Target, the small subunit of nitrite reductase (NAD(P)H) from Paenibacillaceae: MNVTQTEVYVGQVQDFLMQIGRVVVVGDTELAIFRTSDDTLYAVENSSPHPKGGPLAEGIVSGYYLYDPLHDWKIDLRSGEVQAPDRGTAVTYPVIVEGDRVKVCLRHQAIPVELK

Starting nanobody binder, numbered sequentially along its chain: EVQLLESGGGLVQPGGSLRLSCAASGRTFGITIMAWFRQAPGKERELVSEIFGDGTINYADSVKGRFTISRDNSKNTLYLQMNSLKPEDTAVYYCNALRDTPSAIYIYWGQGTLVTVSS

Predicted structure:
């Protein structure tokens, strides 16, 4: 299985309000992008690592921590790691900022083209 | 939703030209960025060129001066004029679009069109 990362433009920095999640949808992948008070952007899959699931985009952000809006799990946005006493990992995606442009590195499975 | 359909790929000799088209249909209101990506066998998908709503255009260094991106907003169609084609341009070319809405940013991909540059 080939995994390919592609930088995909998702907007400008000003399109992401501080401490408010923004939903980005790419195919079957739904992301939540957060801008922290230190002007850093983080991207996680918009699906809680909690067994009951649920979206993350409406969660409260303080520092580089995201608080799951449905379950109050504390998630480190830098790594996706759920903080003690809870356990789990949110799926994260690298964010690249070039000037005022924001890109997210998505994972793609390469599709063979020789059969067409 | 938005559907992207690429066309114009084919087999061409080195030095030749092709024009790719990408027709956007469906909920095209709000599309702010359109782009061409390509993926060669065994390689990562890479940005070729992009055009923003404000008219800003970017090209990958490997295609500058040879490729021209353009957009016809009246037809919701993106074009890529590819001149002076080289074997290393052989790839599946994908259309990509970003639609910005109040509730979410949506990113769409076409299914791709094959370009083969071979003598």
């Amino acid at each position: 299985m080939n995994v390919t990362q592609t930088e995909v433009y998702v907007g400008q920095v000003q399109d992401f309000l501080m401490q408010i999640g923004r939903v980005v949808v790419v195919g079957d992948t739904e992301l939540a992008i957060f801008r922290t008070s230190d002007d850093t952007l983080y991207a996680v899959e918009n699906s809680s690592p909690h067994p009951k699931g649920g979206p993350l985009a409406e969660g409260i952000v303080s520092g580089y921590y995201l608080y799951d809006p449905l379950h109050d799990w504390k998630i480190d946005l830098r790594s996706g790691e759920v903080q003690a006493p809870d356990r789990g990992t949110a799926v994260t995606y690298p964010v690249i900022v070039e000037g005022d442009r924001v890109k997210v590195c998505l994972r793609h499975q390469a599709i063979p083209v020789e059969l067409k | 939703e938005v559907q992207l359909l690429e066309s114009g790929g084919g087999l061409v000799q080195p030095g030749g030209s092709l024009r790719l088209s990408c027709a956007a249909s469906g909920r095209t209101f709000g599309i702010t960025i359109m782009a061409w990506f390509r993926q060669a066998p065994g390689k990562e998908r890479e940005l070729v060129s992009e055009i923003f709503g404000d008219g800003t255009i970017n090209y990958a260094d490997s295609v500058k001066g040879r490729f021209t991106i353009s957009r016809d907003n009246s037809k919701n169609t993106l074009y890529l004029q590819m001149n002076s084609l080289k074997p290393e341009d052989t790839a599946v070319y994908y259309c990509n679009a970003l639609r910005d809405t109040p509730s979410a940013i949506y990113i769409y991909w076409g299914q791709g069109t094959l370009v083969t540059v071979s003598s």

All structures and outcomes here are computed predictions rather than measurements, and real binding may differ.

## Round 1: Ile107→Asn

How does the binder with Ile107→Asn in CDR3 compare with the starting design, the current lead? It is predicted to bind more weakly.

Ile107 rests against target Val8, Val24 and Val26, with a backbone hydrogen bond to target Val25. Asn keeps that bond and adds hydrogen bonds to the target backbone at Tyr9 and Gly27, but loses touch with Val24. The new bonds apparently do not repay the cost of placing a polar amide among valines.

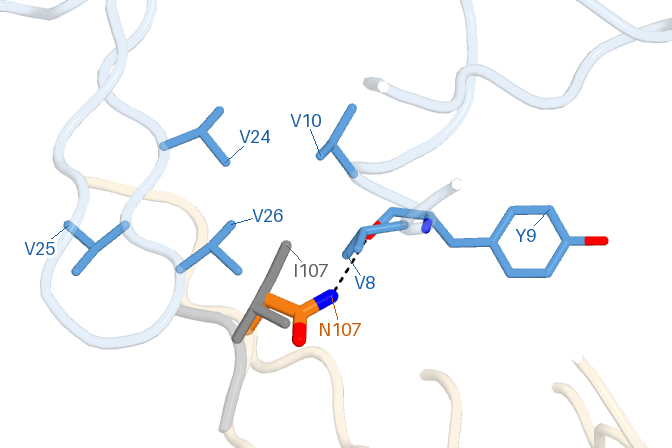
Ile107→Asn, with the old side chain in gray, the new one in orange, and target residues including Val8, Val24 and Val26 in blue. In every panel, a dashed line is a polar contact in that particular model; a bond that most other predictions lack is treated as absent in the text.

## Round 2: Pro102→Gln/Ile107→Phe

Is Pro102→Gln/Ile107→Phe a gain or a loss for binding? Seemingly a large loss, going by the prediction.

In the lead's CDR3, the Pro102 backbone hydrogen-bonds to target Arg22, and Ile107 fits among the target valines. The variant cannot be placed reliably on the target. Removing proline may loosen the loop, or the Phe ring may be too bulky, but the two effects cannot be separated.

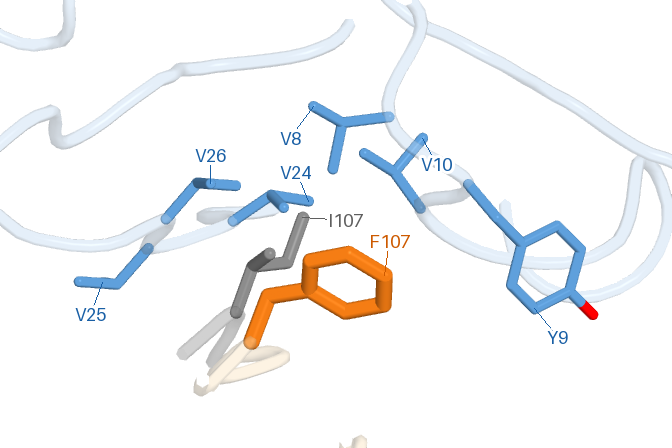
Ile107→Phe beside target Val8, Val10, Val24 and Val26.

## Round 3: Thr56→Lys

Does Thr56→Lys in CDR2 hurt or help binding? It is predicted to hurt.

Thr56 only grazes target Arg101, while Lys grazes target Gln12 instead. Binder Glu50 gains a salt bridge to that arginine, but binder Phe37 and Gln39 lose their contacts with target Thr6 and Thr4. A positive charge may be unwelcome so close to an arginine.

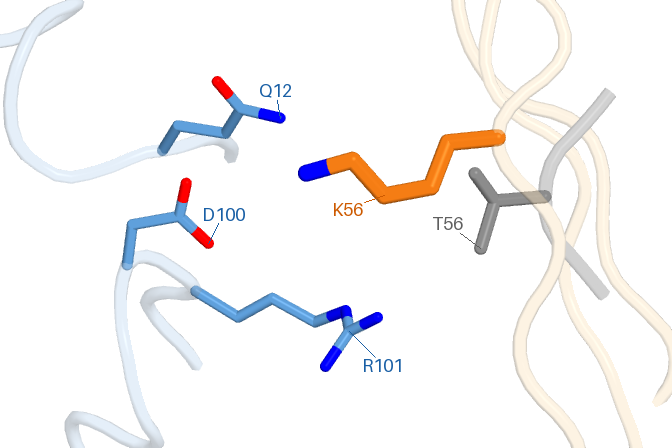
Thr56→Lys with the target's Gln12, Asp100 and Arg101.

## Round 4: Asp100→Tyr/Ile105→Glu

Is binding lost with Asp100→Tyr/Ile105→Glu, both in CDR3? Yes, predicted binding declines steeply.

Binder Asp100 forms a salt bridge with target Arg22, despite lying near the similarly charged target Asp15. Binder Ile105 nestles against target Phe16, Arg22 and Val24. The variant has no dependable bound structure. Removing the salt bridge and putting a charge on a largely nonpolar surface could each contribute.

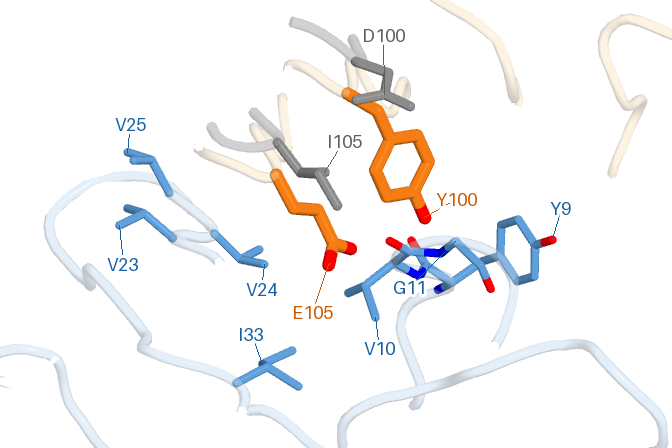
Asp100→Tyr/Ile105→Glu laid onto the earlier design's pose, with target Val10, Val23, Val24 and Val25.

## Round 5: Tyr106→Leu

Tighter or looser binding after Tyr106→Leu in CDR3? Looser, as modelled.

Both side chains lie against target Val25, so the local contact does not explain the result. Farther away, the bridge from binder Glu50 to target Arg101 appears, while binder Phe37, Gln39 and Phe52 let go of target Thr6, Thr4 and Tyr9, respectively.

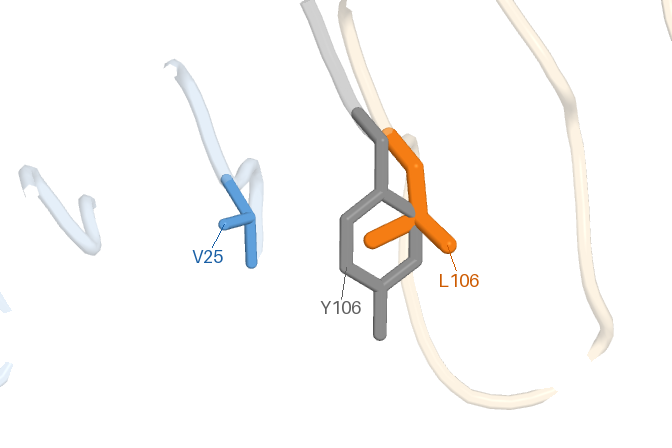
Tyr106→Leu next to target Val25.

## Round 6: Ile107→Lys

How does the Ile107→Lys variant bind compared with the current lead? It is expected to bind far more weakly.

No convincing bound arrangement emerges. Lysine would carry a charge into the target valines that Ile107 covers, and pulling that charge away from water is probably costlier than burying the neutral Asn of round 1.

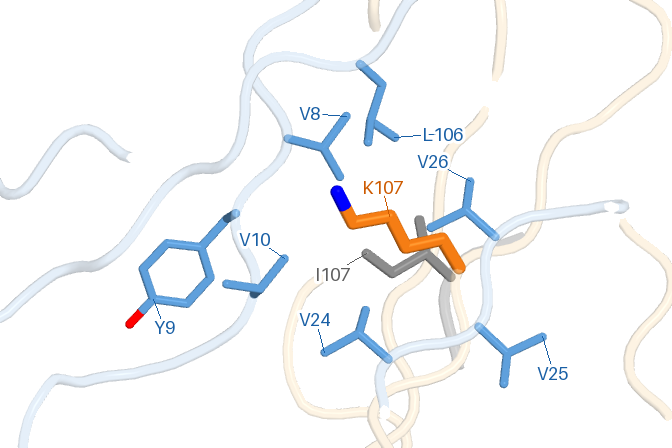
Ile107→Lys overlaid on the earlier design's pose, with target Val8, Val24, Val26 and Leu106.

## Round 7: Asp100→Gly

Is Asp100→Gly a gain or a loss for the binder? The prediction points to a large loss.

Glycine makes no lasting target contact, so the salt bridge to target Arg22 disappears, and binder Gln39 also loses its hydrogen bond to target Thr4. Escaping the repulsion from target Asp15 seems not to compensate, and glycine may also make CDR3 too flexible.

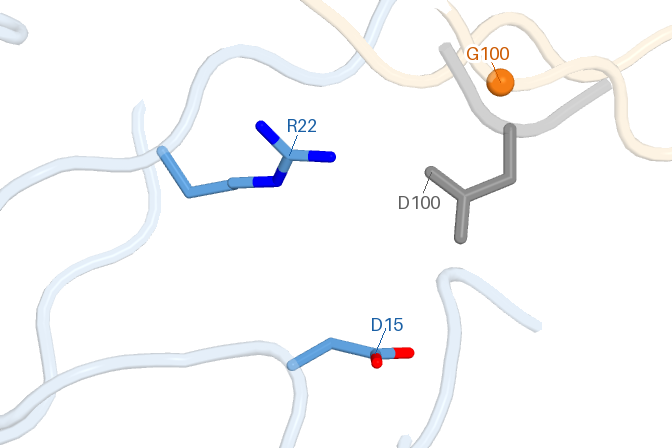
Asp100→Gly with target Asp15 and Arg22.

## Round 8: Asp100→Ser/Ser103→Asn

Does Asp100→Ser/Ser103→Asn hurt or help? It hurts predicted binding.

Binder Ser100 trades the salt bridge for a hydrogen bond to target Arg22. Farther along CDR3, position 103 only brushes target Arg22 and Val23 with either side chain. Binder Glu50 again bridges to target Arg101. The loss is smaller than with glycine, perhaps because a link to Arg22 survives, though the second mutation clouds the comparison.

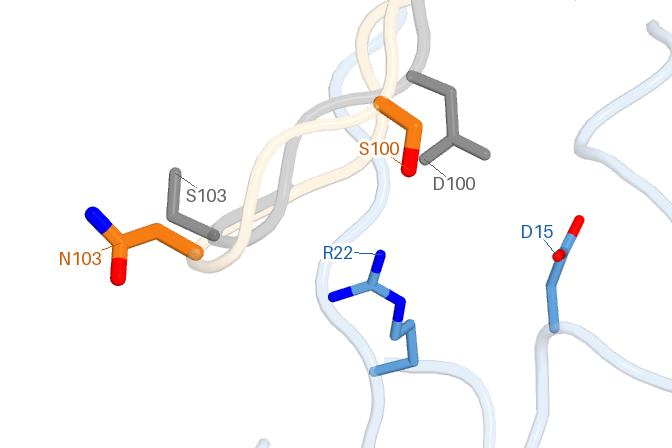
Asp100→Ser/Ser103→Asn near target Asp15 and Arg22.

## Round 9: Phe52→Gln

Is binding lost with Phe52→Gln in CDR2? Yes, computed binding declines.

The Phe52 ring lies against target Tyr9 and Arg101, whereas Gln hydrogen-bonds to target Gln12. The binder shifts, bringing its Glu50 to target Arg101 but breaking the contacts of its Phe37, Gln39 and Glu44 with target Thr6 and Thr4. The ring probably helps seat the whole nanobody.

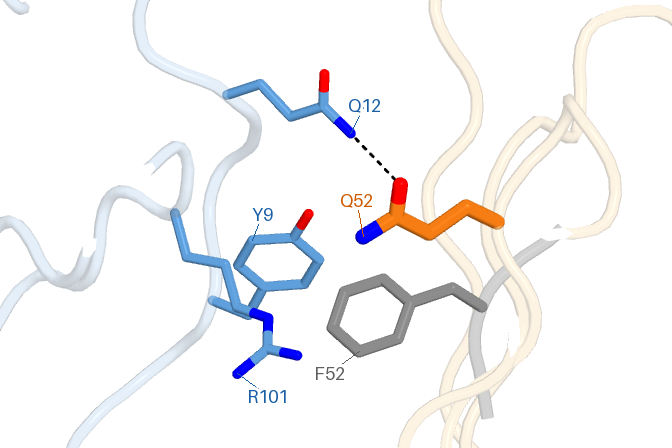
Phe52→Gln with target Tyr9, Gln12 and Arg101.

## Round 10: Thr56→Ile

Tighter or looser after Thr56→Ile? Tighter, by prediction, and this variant replaces the starting design as the current lead.

Like Thr, Ile makes only glancing contact with target Arg101, so the contacts leave the gain unexplained. Together with round 3, the result suggests that this peripheral site prefers a nonpolar side chain to a positive one.

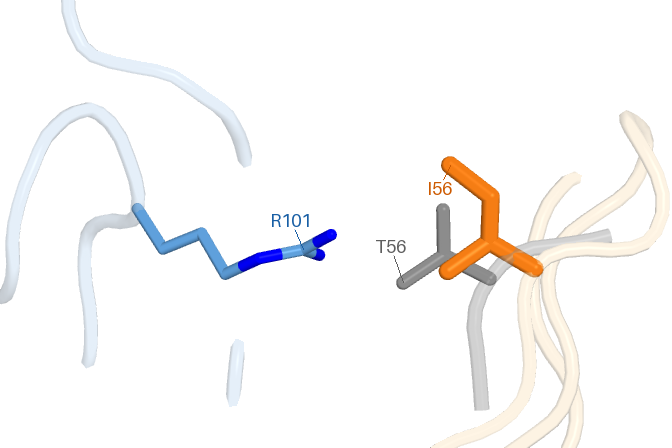
Thr56→Ile beside target Arg101.

## Round 11: Ile107→Lys

How does Ile107→Lys compare with the current lead, now that both carry Ile56? It is predicted to bind much more weakly.

In this lead, Ile107 touches target Val8, Val10, Val24 and Val26. With Lys, the binder again finds no reliable placement. The improvement in CDR2 apparently cannot offset a charge on this hydrophobic patch.

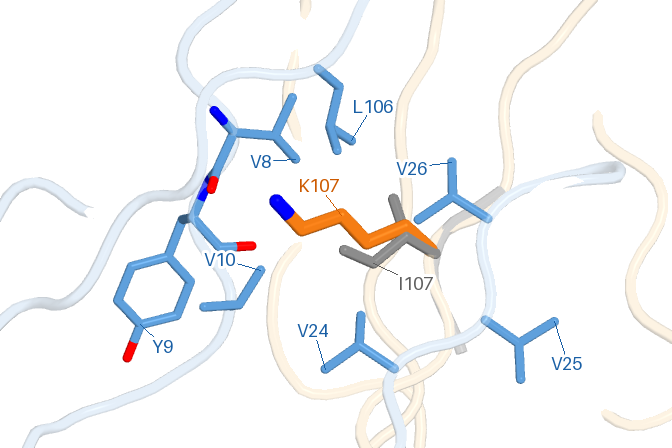
Ile107→Lys laid onto the earlier design's pose, with target Val8, Val10, Val24 and Val26.

## Round 12: Asn58→Leu/Arg99→Lys

Is Asn58→Leu/Arg99→Lys a gain or a loss? Seemingly a gain in modelled binding, and both mutations join Ile56 in the current lead.

Position 58 in CDR2 skims target Arg101 before and after, while position 99 in CDR3 has no persistent target contact in either form. Binder Pro41, Glu44 and Leu98 actually lose contacts with target Val113, Gln5 and Tyr9. These changes do not account for the gain, and neither mutation can be credited alone.

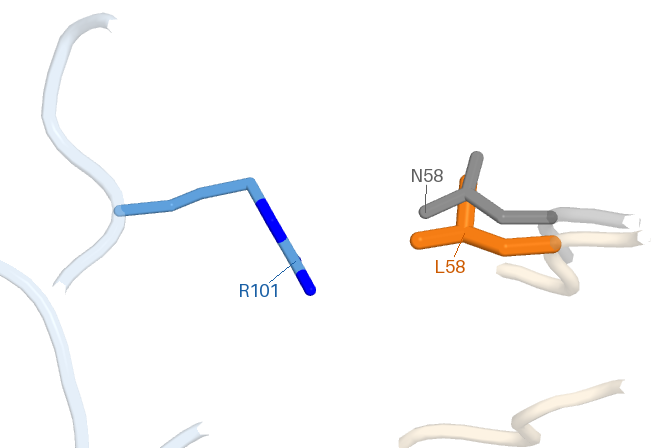
Asn58→Leu near target Arg101.

## Round 13: Ile107→Arg

Does Ile107→Arg hurt or help binding? It is expected to hurt badly.

Where Ile107 sits against target Val8, Val24 and Val26, Arg yields no trustworthy complex. As with lysine, a long, charged side chain seems a poor match for valines, which offer it no countercharge.

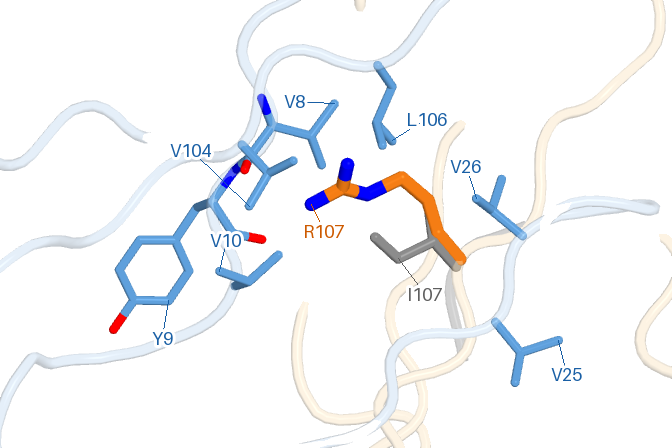
Ile107→Arg superimposed on the earlier design's pose, with target Val8, Val26, Val104 and Leu106.

## Round 14: Ile105→Asp

Is binding lost with Ile105→Asp? Yes, predicted binding falls sharply.

Here binder Ile105 contacts target Val10, Arg22 and Val24, and its backbone pairs with target Val23 and Val25. Asp preserves the pairing and the Val24 contact and even forms a salt bridge with Arg22, but no longer reaches Val10. Binder Pro41 also regains target Val113. The likely lesson is that a new salt bridge cannot replace well-fitted hydrophobic bulk at this site.

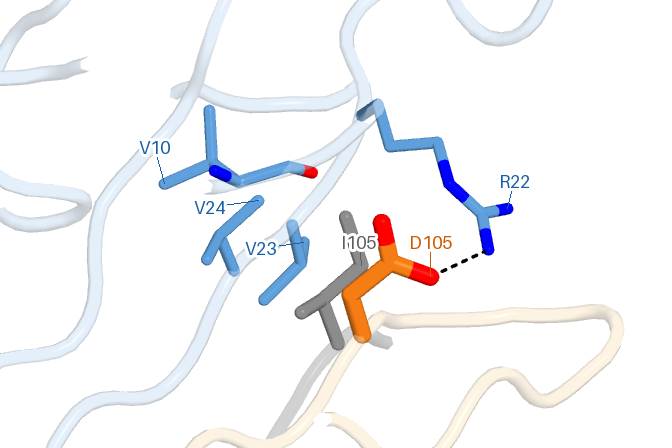
Ile105→Asp with target Val10, Arg22, Val23 and Val24.

## Round 15: Ile105→Tyr

Tighter or looser after Ile105→Tyr? Far looser, according to the prediction.

The variant cannot be positioned with any confidence, so its contacts are unknown. Tyrosine's large ring and polar tip may not fit the space that Ile fills between target Val10, Arg22 and Val24. Shape seems to matter here as well as charge.

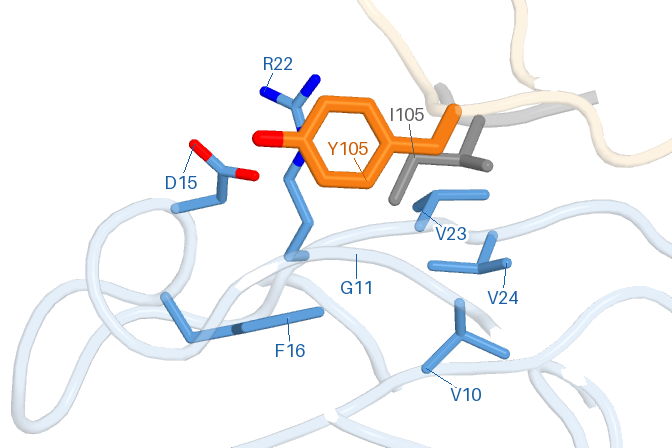
Ile105→Tyr among target Val10, Asp15, Phe16, Arg22 and Val24.

## Round 16: Ile33→Tyr

How does the variant with Ile33→Tyr in CDR1 bind compared with the current lead? It is predicted to bind more tightly, and it becomes the lead.

Both side chains contact target Tyr9, but an aromatic ring may offer it a broader surface. Binder Leu98 regains contact with that tyrosine, and binder Glu50 forms a salt bridge with target Lys103. In exchange, binder Ile107 loses target Val8 and Val24, binder Pro41 loses target Ile111, and binder Asp100 again nears target Asp15. The gain may reflect this wider adjustment.

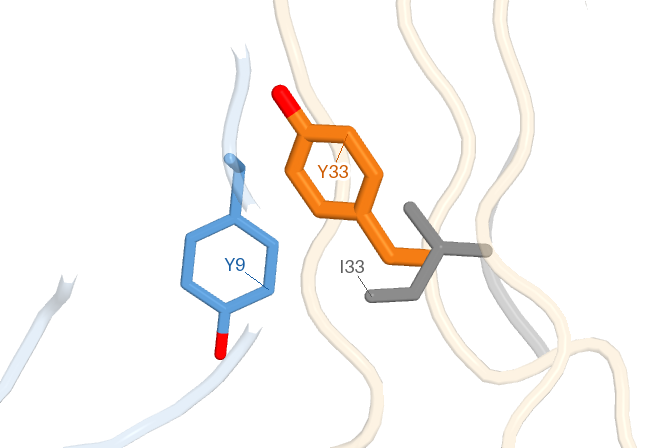
Ile33→Tyr beside target Tyr9.

## What this target wants

The best design carries Ile33→Tyr/Thr56→Ile/Asn58→Leu/Arg99→Lys. It is predicted to bind far better than the starting design, with a confidently modelled interface.

Its sequence: EVQLLESGGGLVQPGGSLRLSCAASGRTFGITYMAWFRQAPGKERELVSEIFGDGIILYADSVKGRFTISRDNSKNTLYLQMNSLKPEDTAVYYCNALKDTPSAIYIYWGQGTLVTVSS

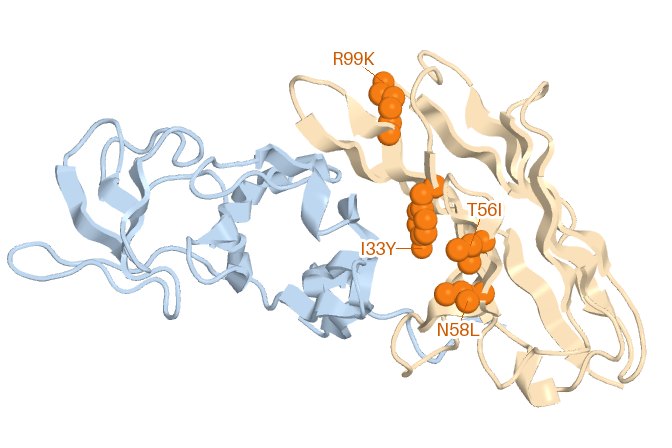
The whole final complex, with the target in pale blue, the binder in pale orange and the side chains that differ from the start as orange spheres.

The predictions favor a CDR3 that pairs its backbone with the target strand at Val23 and Val25 and sets branched, nonpolar side chains, Ile105 and Ile107, against the surrounding hydrophobic surface. They also favor keeping binder Tyr106, and an acidic side chain at binder position 100 to meet target Arg22.

Outside CDR3, they favor aromatic rings at binder positions 33 and 52 around target Tyr9. The binder's framework extends the interface, with Phe37, Gln39 and Trp109 on target Thr6, Thr4 and Val8, and Val92 and Tyr94 on target Ile111, although no round tests these positions. Binder Ile56 and the Leu58/Lys99 pair are preferred for reasons the contacts do not reveal.

The predictions argue most strongly against charges at binder positions 105 and 107, tyrosine at 105 and glycine at 100. They also disfavor trading hydrophobic contact for new hydrogen bonds at binder positions 52 and 107.